The target is type I-E CRISPR-associated protein Cse2/CasB, from Xanthomonadales.
Target sequence: MSTRDRLLSLVQRASGAMEQDKRTRSALRRAAHATDALGFEPVVAFVAALKRIPAFEHLDDGVGEGGMVLMAQGNVLINGRIRGAPGPVPGLLPKLFGERIGGERRRLSELRFQRLLRAHDIDDRMRQLRRAIALLDARIHPMAVLDAWLDLHSVQGRRRFANAYFGTLETPEYTSASETSTADSA
Starting minibinder: SEEREERKEELKDLIEILDRIFKSFKKKVKKNPGDSSLRASFKKFKKFYKKAKAKYKKELKELE

Predicted complex (target, then binder):
């Protein structure tokens, strides 16, 4: 079972748990700090399950909690829309942040993007990402929120995030067969 | 059964993660002695921690 399959399953369970547990959902939506998410069994279960995935075994304290907070606060699709569906492509969220609005300015300004990448405090990083998500016009798959959050906690992940944001002349995931991107974009 | 063994492993993981969270949260409170809000949050979490850990240990014992 792939890492992405495990992560998708985990996100689906977390989304369902938040829909069924109003107290947990309400607390997560109000949370300003990762520690505000503590004291709820669905959060403990989420953190435990995330750390069982080998790629995420060594994440710093608070990262799991922060991810669940962001999925509760983000502009995300409800569980009924994501059950049985494939997960989002990797890098979806930073790609959306980098999309130009009105032809020139990126949805998330380069100054705010750099501030997001340079954030060291987990609560500041959480706040910066939440504010960036608020700029989106449509609801997104909650796994896209978690993907971006987890990527921000590693050097390689931040590199992937940056590549997707700048909209490198070819898509970082190498995914666009149906759209047939032009070779001139280099 | 396979489901029983999976639940036992899950419970061990939940207890382990609760202990890690507790240790980390306590350390954060120690580093921020002037933050009364953080101390209050920790006190609330500690009550939950004791109850959840006892619940998971009881269930684990019943499966053994």
């Amino acid at each position: 079972m792939s890492t992405r399959d495990r992560l998708l399953s985990l996100v689906q369970r977390a989304s369902g748990a938040m829909e069924q547990d109003k107290r947990t959902r309400s607390a997560l939506r109000r949370a300003a700090h990762a520690t505000d998410a503590l004291g709820f069994e669905p959060v403990v279960a989420f953190v435990a399950a995330l750390k069982r995935i080998p790629a995420f075994e060594h994440l710093d304290d608070g990262v799991g909690e922060g991810g669940m907070v962001l999925m509760a606060q983000g502009n995300v699709l409800i569980n009924g829309r994501i059950r049985g569906a494939p997960g989002p492509v990797p890098g979806l969220l930073p790609k959306l942040f980098g999309e130009r609005i009105g032809g020139e300015r990126r949805r998330l300004s380069e100054l705010r993007f750099q501030r997001l990448l340079r954030a060291h405090d987990i609560d500041d990083r959480m706040r910066q990402l939440r504010r960036a998500i608020a700029l989106l016009d449509a609801r997104i798959h909650p796994m896209a929120v978690l993907d971006a959050w987890l990527d921000l906690h590693s050097v390689q992940g931040r590199r992937r995030f940056a590549n997707a944001y700048f909209g490198t002349l070819e898509t970082p995931e190498y995914t666009s067969a149906s759209e047939t991107s032009t070779a001139d974009s280099a | 059964s396979e489901e029983r063994e999976e639940r036992k492993e899950e419970l061990k993981d939940l207890i382990e993660i609760l202990d890690r969270i507790f240790k980390s949260f306590k350390k954060k409170v120690k580093k921020n002695p002037g933050d009364s809000s953080l101390r209050a949050s920790f006190k609330k979490f500690k009550k939950f921690y004791k109850k959840a850990k006892a619940k998971y240990k009881k269930e684990l014992k019943e499966l053994e």
Every structure and every effect on binding described here comes out of a computer model, and nobody has checked any of it at the bench.

Round 1: E10D/I17A/F48A/Y56V

This round makes four mutations to the starting binder. E10 only grazes the target's R52. I17 sits on helix 1 against V47, A48 and K51 of the target, while F48 on helix 2 covers G39, F40, E41 and V44. Y56, further along helix 2, hydrogen-bonds to the target's E41.

The E10D/I17A/F48A/Y56V variant probably binds much less strongly, going by the model, so the starting design remains the current lead. The model doesn't settle on a trustworthy placement for this variant, so there are no new contacts to read. A likely reason is lost greasy surface, since alanine is far smaller than either isoleucine or phenylalanine. With four changes at once, the blame can't be divided between them.

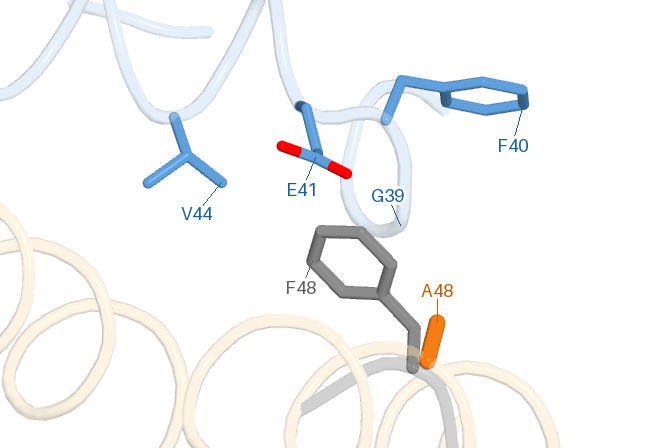
F48A, with the variant laid onto the earlier design's pose: old side chain gray, new one orange, and target residues G39, F40, E41 and V44 blue. These views use one predicted model apiece and draw its polar contacts as dashes; the description keeps to bonds found in a majority of the models.

Round 2: D13L/F25Q

Both mutations are on helix 1. D13 lies against the target's R52 and forms a salt bridge with it. F25 rests on the target's T35 and L38.

The D13L/F25Q variant showed strongly reduced predicted binding to the target, and neither mutation is kept. L13 still touches R52 and also reaches A48, but the salt bridge is gone. Q25 keeps L38 and loses T35. Nearby, the binder's S24 gives up its contact and hydrogen bond with the target's D61, while L14 picks up A48. My guess is that leucine is a poor trade here because it has no charge to offer R52, though F25Q may matter just as much.

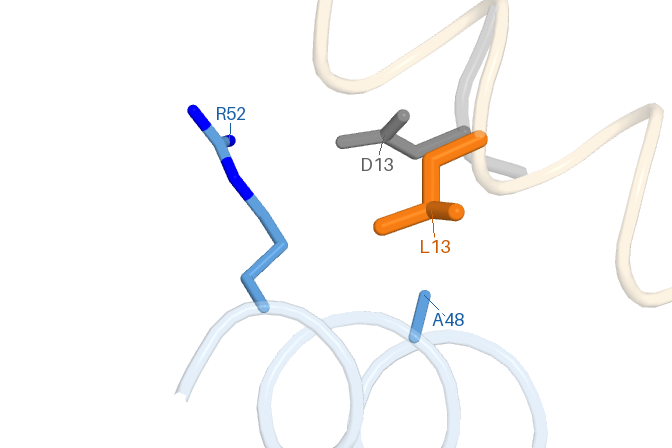
D13L beside target residues A48 and R52.

Round 3: S37R/A52T

Both mutations are on helix 2, and neither old residue has a steady contact with the target. S37 is near the start of the helix, and A52 is one turn beyond F48.

The S37R/A52T variant should bind the target more tightly than the running best, according to the model. Both mutations are carried forward, and this becomes the current lead. T52 now rests against the target's E41, while R37 makes no steady contact in this model. The extra reach of threonine over alanine may help, but the two changes arrived together, so the gain can't be pinned on T52.

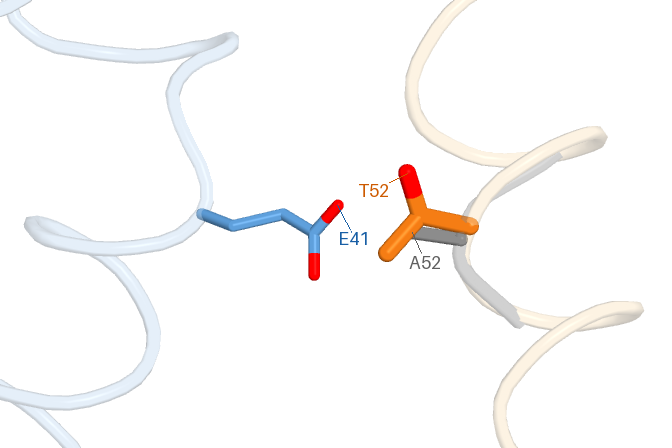
A52T beside target residue E41.

Round 4: L18A/R20K/R37K/F45Y

L18 packs against the target's V44 from helix 1. R20, on the same helix, sits close to the target's K51, which carries the same positive charge. R37 has no steady contact in the current lead, and F45 on helix 2 lies on the target's L38.

The interaction made by the L18A/R20K/R37K/F45Y variant loses a great deal of strength against the running best, at least as modelled. The current lead stays as it was. No reliable pose comes out, so the new side chains can't be assigned contacts. The two lysines keep the positive charges, which makes the shrinkage at position 18 one plausible cause: alanine offers V44 much less greasy surface than leucine. The combination doesn't prove it.

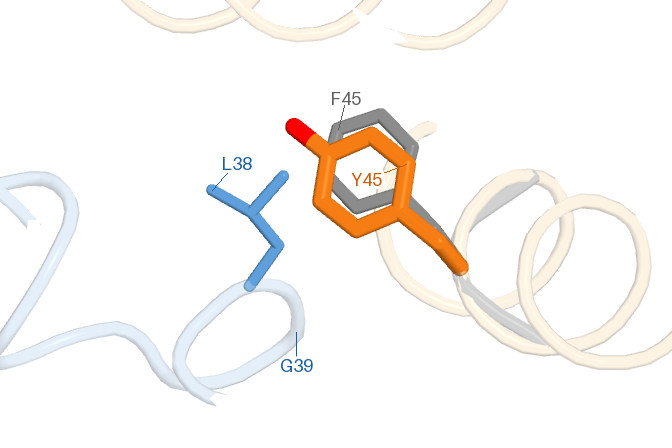
F45Y, with the variant laid onto the earlier design's pose, beside target residues L38 and G39.

Round 5: K12R/I17V/F25L/E59Q

K12 and E59 have no steady contact with the target. I17 still covers V47, A48 and K51, and F25 still covers T35 and L38.

The K12R/I17V/F25L/E59Q variant probably binds about as strongly, by the model's reckoning. The current lead is unchanged, and none of the four is adopted. V17 touches V44, V47 and A48 but lets go of K51. L25 holds L38 and drops T35. Around them, R20 now contacts K51 and D61, and I21 reaches D61, while D13 loses some of its contact with R52 and S24 loses D61 altogether. Valine and leucine are both still greasy, which probably explains why these spots tolerate them. The gains and losses seem to roughly cancel.

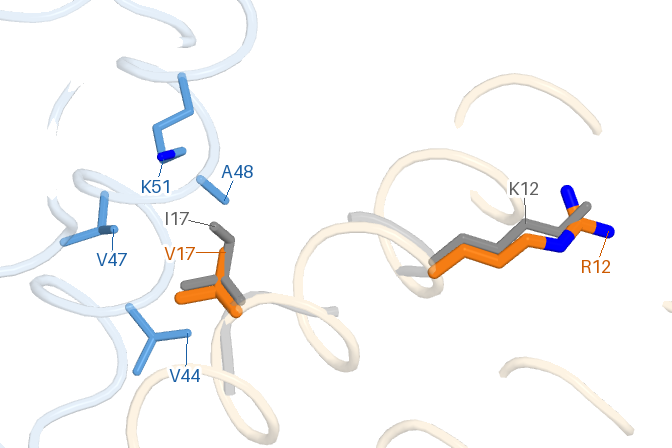
I17V and K12R beside target residues V44, V47, A48 and K51.

Round 6: L14E/I17L/S24P/R37K

Three of these are on helix 1. L14 packs on the target's V44 and A45, I17 on V47, A48 and K51, and S24 contacts D61 with a hydrogen bond. The fourth, R37 on helix 2, still has no steady contact.

The L14E/I17L/S24P/R37K variant showed heavily reduced binding to the target in the model, so all four are dropped. The pose is again too uncertain to describe new contacts. L14E is an obvious suspect, because it puts a negative charge where the target offers V44 and A45, two greasy residues. Proline in the middle of a helix is another hazard, and this round can't separate the two.

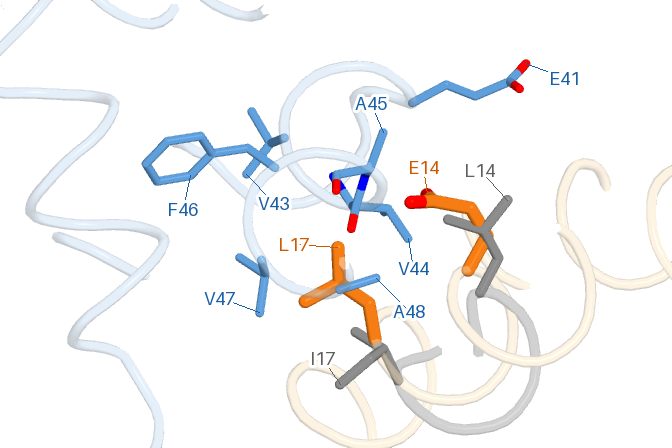
I17L and L14E, with the variant laid onto the earlier design's pose, beside target residues E41, V43, V44, A45, F46, V47 and A48.

Round 7: S24N/F48Y

S24 contacts the target's D61 and hydrogen-bonds to it. F48 covers G39, F40, E41 and V44.

The S24N/F48Y variant should bind the target far less tightly than the running best, the model says, and the lead doesn't move. N24 keeps both the contact and the hydrogen bond to D61. Y48 keeps G39, E41 and V44 but loses F40, and T52 lets go of E41. Since asparagine preserves what serine was doing, F48Y looks like the likelier problem: tyrosine adds a polar group to a largely greasy patch. The contact losses look modest for such a large predicted drop, so I'd hold that loosely.

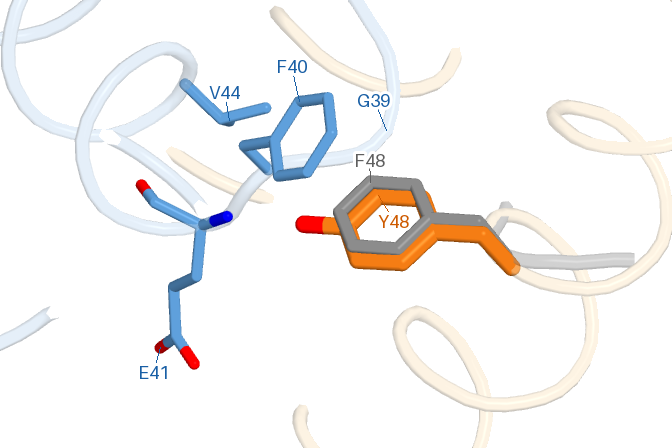
F48Y beside target residues G39, F40, E41 and V44.

Round 8: E9D/R20F/F25H/F45L

E9 merely brushes the target's R52. R20 sits by the like-charged K51, F25 covers T35 and L38, and F45 packs on L38.

The interaction made by the E9D/R20F/F25H/F45L variant loses much of its strength against the running best, as predicted. Nothing is carried forward. D9 has no steady contact, F20 now lies against D61, H25 keeps both T35 and L38, and L45 keeps L38. R37 even gains a hydrogen bond to the target's T35, while S24 loses its packing on D61. Most contacts survive, so they don't really explain the size of the drop. One possible contributor is F20, a greasy ring set against a charged aspartate.

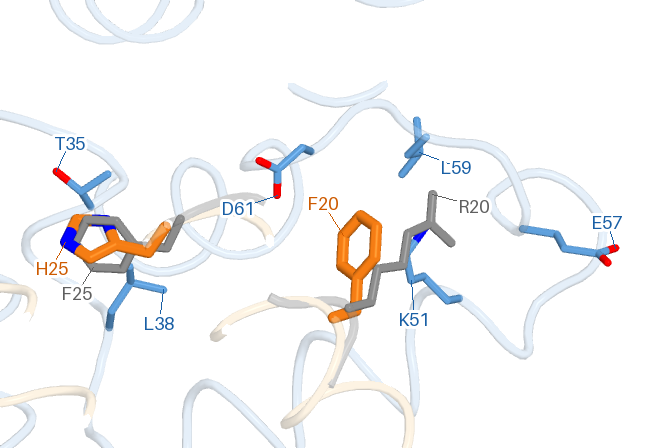
F25H and R20F beside target residues T35, L38, K51, E57, L59 and D61.

Round 9: I17V/I21Q/F25L/F45Y

I17 covers V47, A48 and K51. I21, F25 and F45 all gather on the target's L38, with F25 also touching T35.

The I17V/I21Q/F25L/F45Y variant probably binds more strongly, in the model's estimate. All four mutations are carried forward into a new current lead. V17 contacts V44, V47 and A48. Q21 stays on L38 and adds a hydrogen bond to the target's E65. L25 keeps only L38, and Y45 holds L38 while also touching G39. R20 now packs on K51, and S24 gives up D61. The I17V and F25L pair was also in round 5, which came out level, so I21Q and F45Y are the more interesting newcomers. Glutamine's polar side chain suits a neighbor like E65, but nothing here tests it alone.

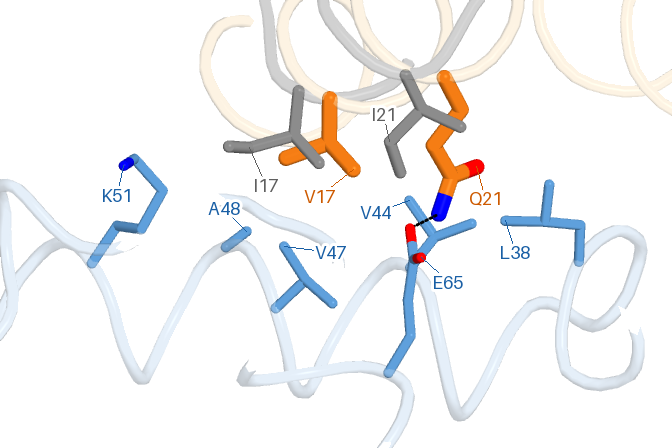
I17V and I21Q beside target residues L38, V44, V47, A48, K51 and E65.

Round 10: D13E/L18D/L25D/K44M

In the current lead, D13 holds its salt bridge with the target's R52, L18 packs on V44 and L25 packs on L38. K44, on helix 2, just grazes F40.

The D13E/L18D/L25D/K44M variant showed severely reduced predicted binding to the target, and the lead is untouched. There is no dependable pose to read. The probable cause is charge in the wrong place: L18D and L25D each set an aspartate where the lead meets a greasy target residue. D13E at least keeps the negative charge facing R52, but its own effect is hidden here.

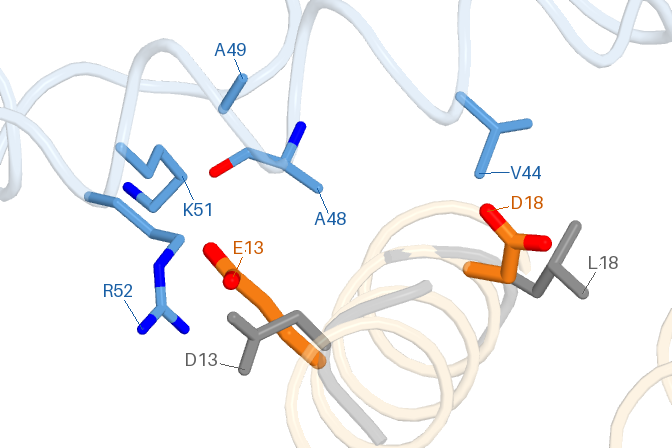
D13E and L18D, with the variant laid onto the earlier design's pose, beside target residues V44, A48, A49, K51 and R52.

Round 11: R20N/Y45M

R20 has a mixed position in the current lead. It packs on the target's K51 despite the matching charge, and it forms a salt bridge with D61. Y45 touches L38 and G39.

The R20N/Y45M variant should bind the target about as well as the running best, on the model's numbers. Neither mutation is adopted. N20 has no steady contact, and M45 keeps L38 but loses G39. Perhaps losing the attraction to D61 is offset by losing the repulsion from K51. Methionine is also greasy enough to stay on L38.

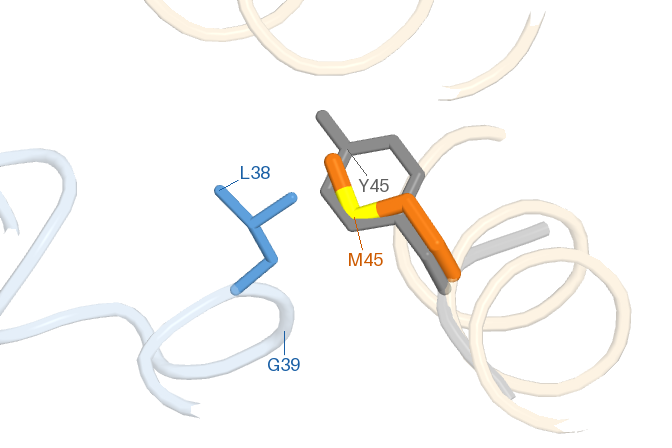
Y45M beside target residues L38 and G39.

Round 12: D13E/Q21L/L25F/Y56M

D13 pairs with R52. Q21 packs on L38 and hydrogen-bonds to E65, L25 sits on L38, and Y56 hydrogen-bonds to E41.

The interaction made by the D13E/Q21L/L25F/Y56M variant loses a lot of strength against the running best, by prediction, so all four are discarded. E13 keeps the salt bridge and packs on R52 as well. L21 touches L38 and D61 without the E65 hydrogen bond. F25 regains T35 alongside L38, and M56 only skims E41. Elsewhere, R20 comes off K51 and R37 loses a salt bridge with the target's D36. The likely theme is polar partners left unsatisfied, as leucine and methionine can't replace the side-chain hydrogen bonding of glutamine and tyrosine.

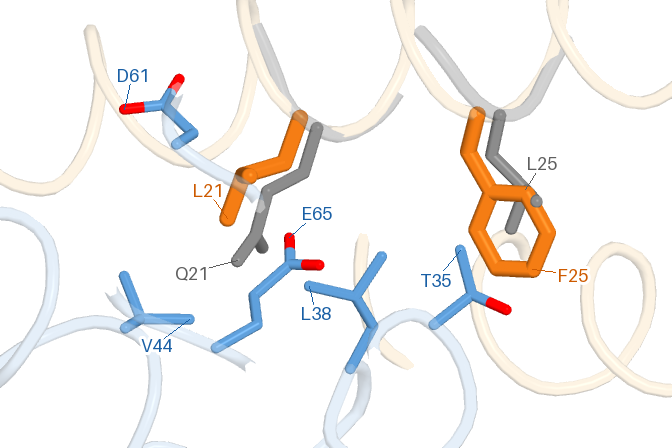
Q21L and L25F beside target residues T35, L38, V44, D61 and E65.

Round 13: R20N/S24G

R20 again starts with K51 and the D61 salt bridge. S24 has no steady contact in the current lead.

The R20N/S24G variant probably binds about as strongly, as far as the model can tell. The lead stays put. N20 grazes K51, and G24 grazes D61. With S24 already idle, cutting it back to glycine removes little at the interface, which may be why the change is tolerated.

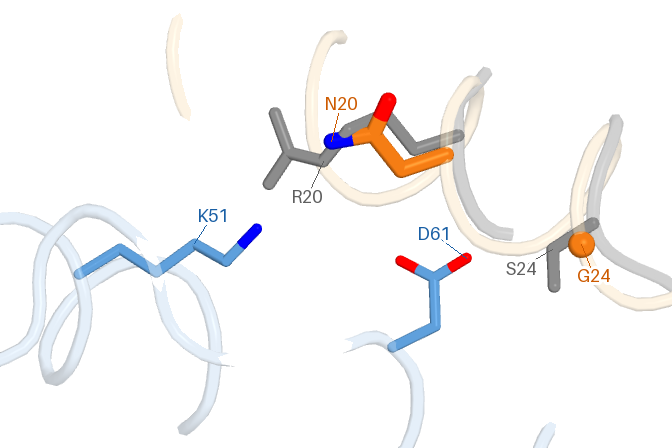
R20N and S24G beside target residues K51 and D61.

Round 14: L18F/R37K

L18 packs on V44. R37 is now busy: it packs on the target's H33, hydrogen-bonds to T35 and forms a salt bridge with D36.

The L18F/R37K variant showed much weaker predicted binding to the target, and neither mutation is kept. F18 still touches V44, but K37 has no steady contact at all. R20 also comes off K51, and F48 loses V44. Lysine carries the same charge as arginine, so charge alone doesn't seem enough to hold this site. The bulkier F18 could equally be disturbing its neighbors.

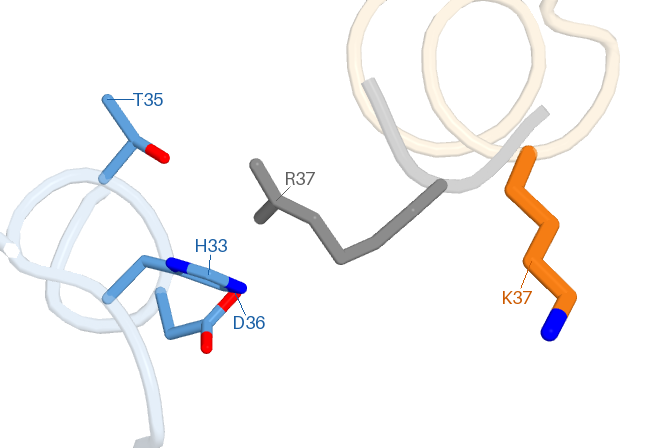
R37K beside target residues H33, T35 and D36.

Round 15: R37Y/F48S

R37 has the same three partners, H33, T35 and D36. F48 covers G39, F40, E41 and V44.

The R37Y/F48S variant should bind the target far less tightly than the running best, if the model is right, and the lead holds. Neither Y37 nor S48 has a steady contact, and R20 drops K51. Serine is small and polar, a poor stand-in for a large greasy ring, while tyrosine lacks the positive charge that paired with D36. Either could drive the loss.

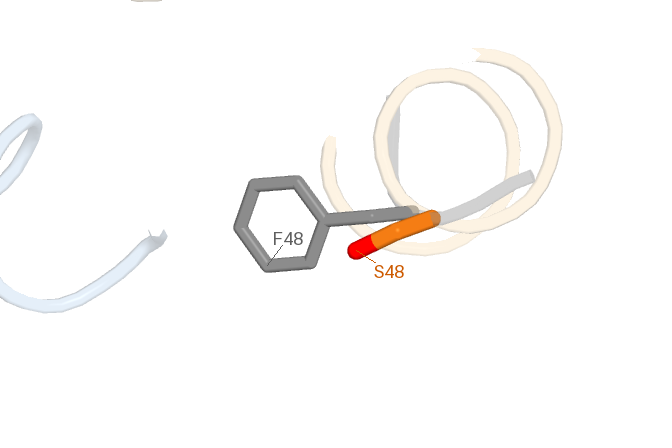
F48S, with the old binder laid onto the new pose; no target residue is close enough to be drawn.

Round 16: R20N/K26R

R20 starts from K51 and D61 once more. K26 has no steady contact with the target.

The interaction made by the R20N/K26R variant roughly keeps the strength of the running best in the model. Neither mutation is taken up. N20 skims both K51 and D61, and R26 stays clear of the target. K26R keeps the charge at a spot away from the interface, so this is close to a solo test of R20N, and it again suggests that the R20 salt bridge adds little overall.

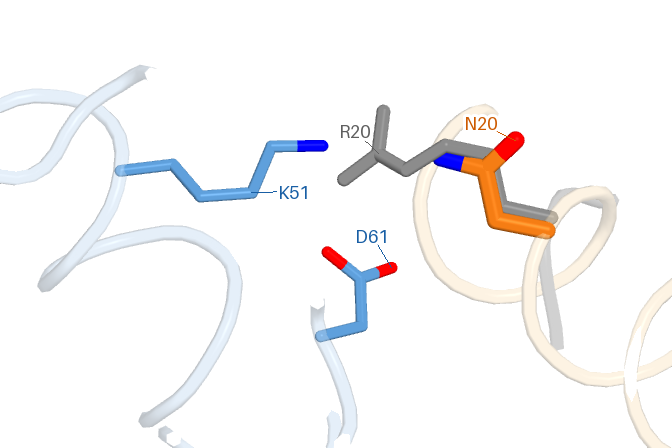
R20N beside target residues K51 and D61.

Round 17: Q21L/K28R

Q21 packs on L38 and hydrogen-bonds to E65. K28, near the end of helix 1, packs on T35.

The Q21L/K28R variant probably binds less strongly, the model suggests, and the current lead stands. L21 keeps L38 and touches D61 but loses the E65 hydrogen bond. R28 only grazes T35, and Y45 comes away from G39. As in round 12, a greasy leucine can't replace glutamine's polar link to E65, which is a reasonable though unisolated explanation.

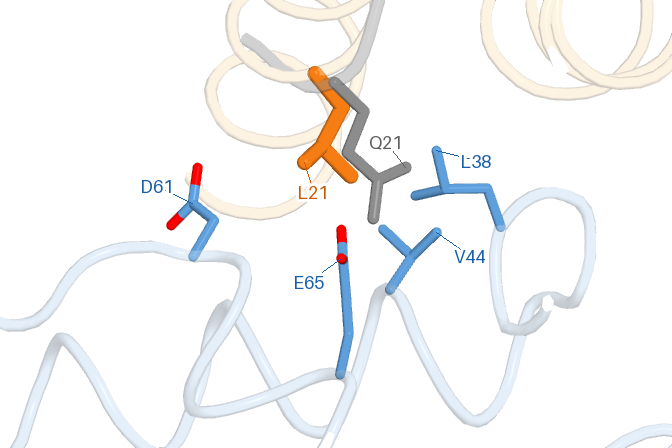
Q21L beside target residues L38, V44, D61 and E65.

Where it ends up

The overall best is the round 9 design, which carries I17V, I21Q, F25L, S37R, F45Y and A52T. It is predicted to bind far better than the starting binder.
Final sequence: SEEREERKEELKDLIEVLDRQFKSLKKKVKKNPGDSRLRASFKKYKKFYKKTKAKYKKELKELE

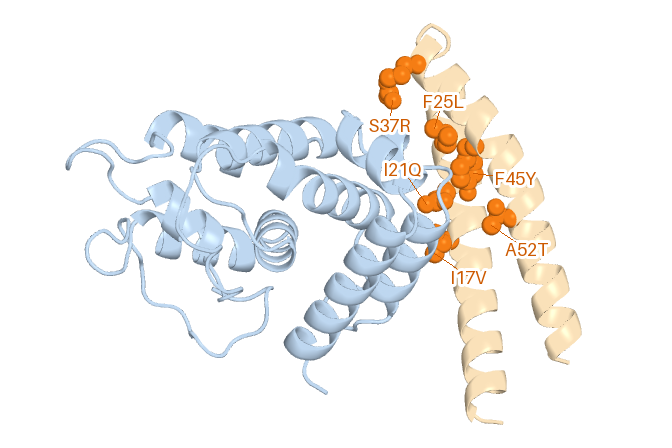
The whole final complex, target pale blue and binder pale orange, with side chains that differ from the start shown as orange spheres.

What this target wants from a binder

The predictions favor a greasy core flanked by well-placed polar partners. On helix 1, L14, V17 and L18 cover the target's V44, A45, V47 and A48. Position 17 accepts isoleucine or valine, whereas alanine and leucine appear only in losing combinations. At 18, alanine, aspartate and phenylalanine all turn up in large predicted losses, so leucine is the safe choice, though none was tried alone.

On helix 2, F48 is the residue to protect. Alanine, tyrosine and serine there all coincide with large losses, always with company. Around L38, leucine at 25 and tyrosine at 45 work in the final design, and methionine at 45 looks tolerable.

For the polar partners, keep D13 facing R52, Q21 near E65, and Y56 and K55 near E41. Both rounds that put leucine at 21 in place of glutamine look worse. R37 suits H33, T35 and D36, and neither lysine nor tyrosine holds on there. T52 adds a contact with E41.

Not every contact earns its keep. R20N comes out level three times, and S24 loses D61 in rounds that get better, worse or stay level. The main things to avoid are charges facing V44, A45 or L38, and small or polar replacements for F48.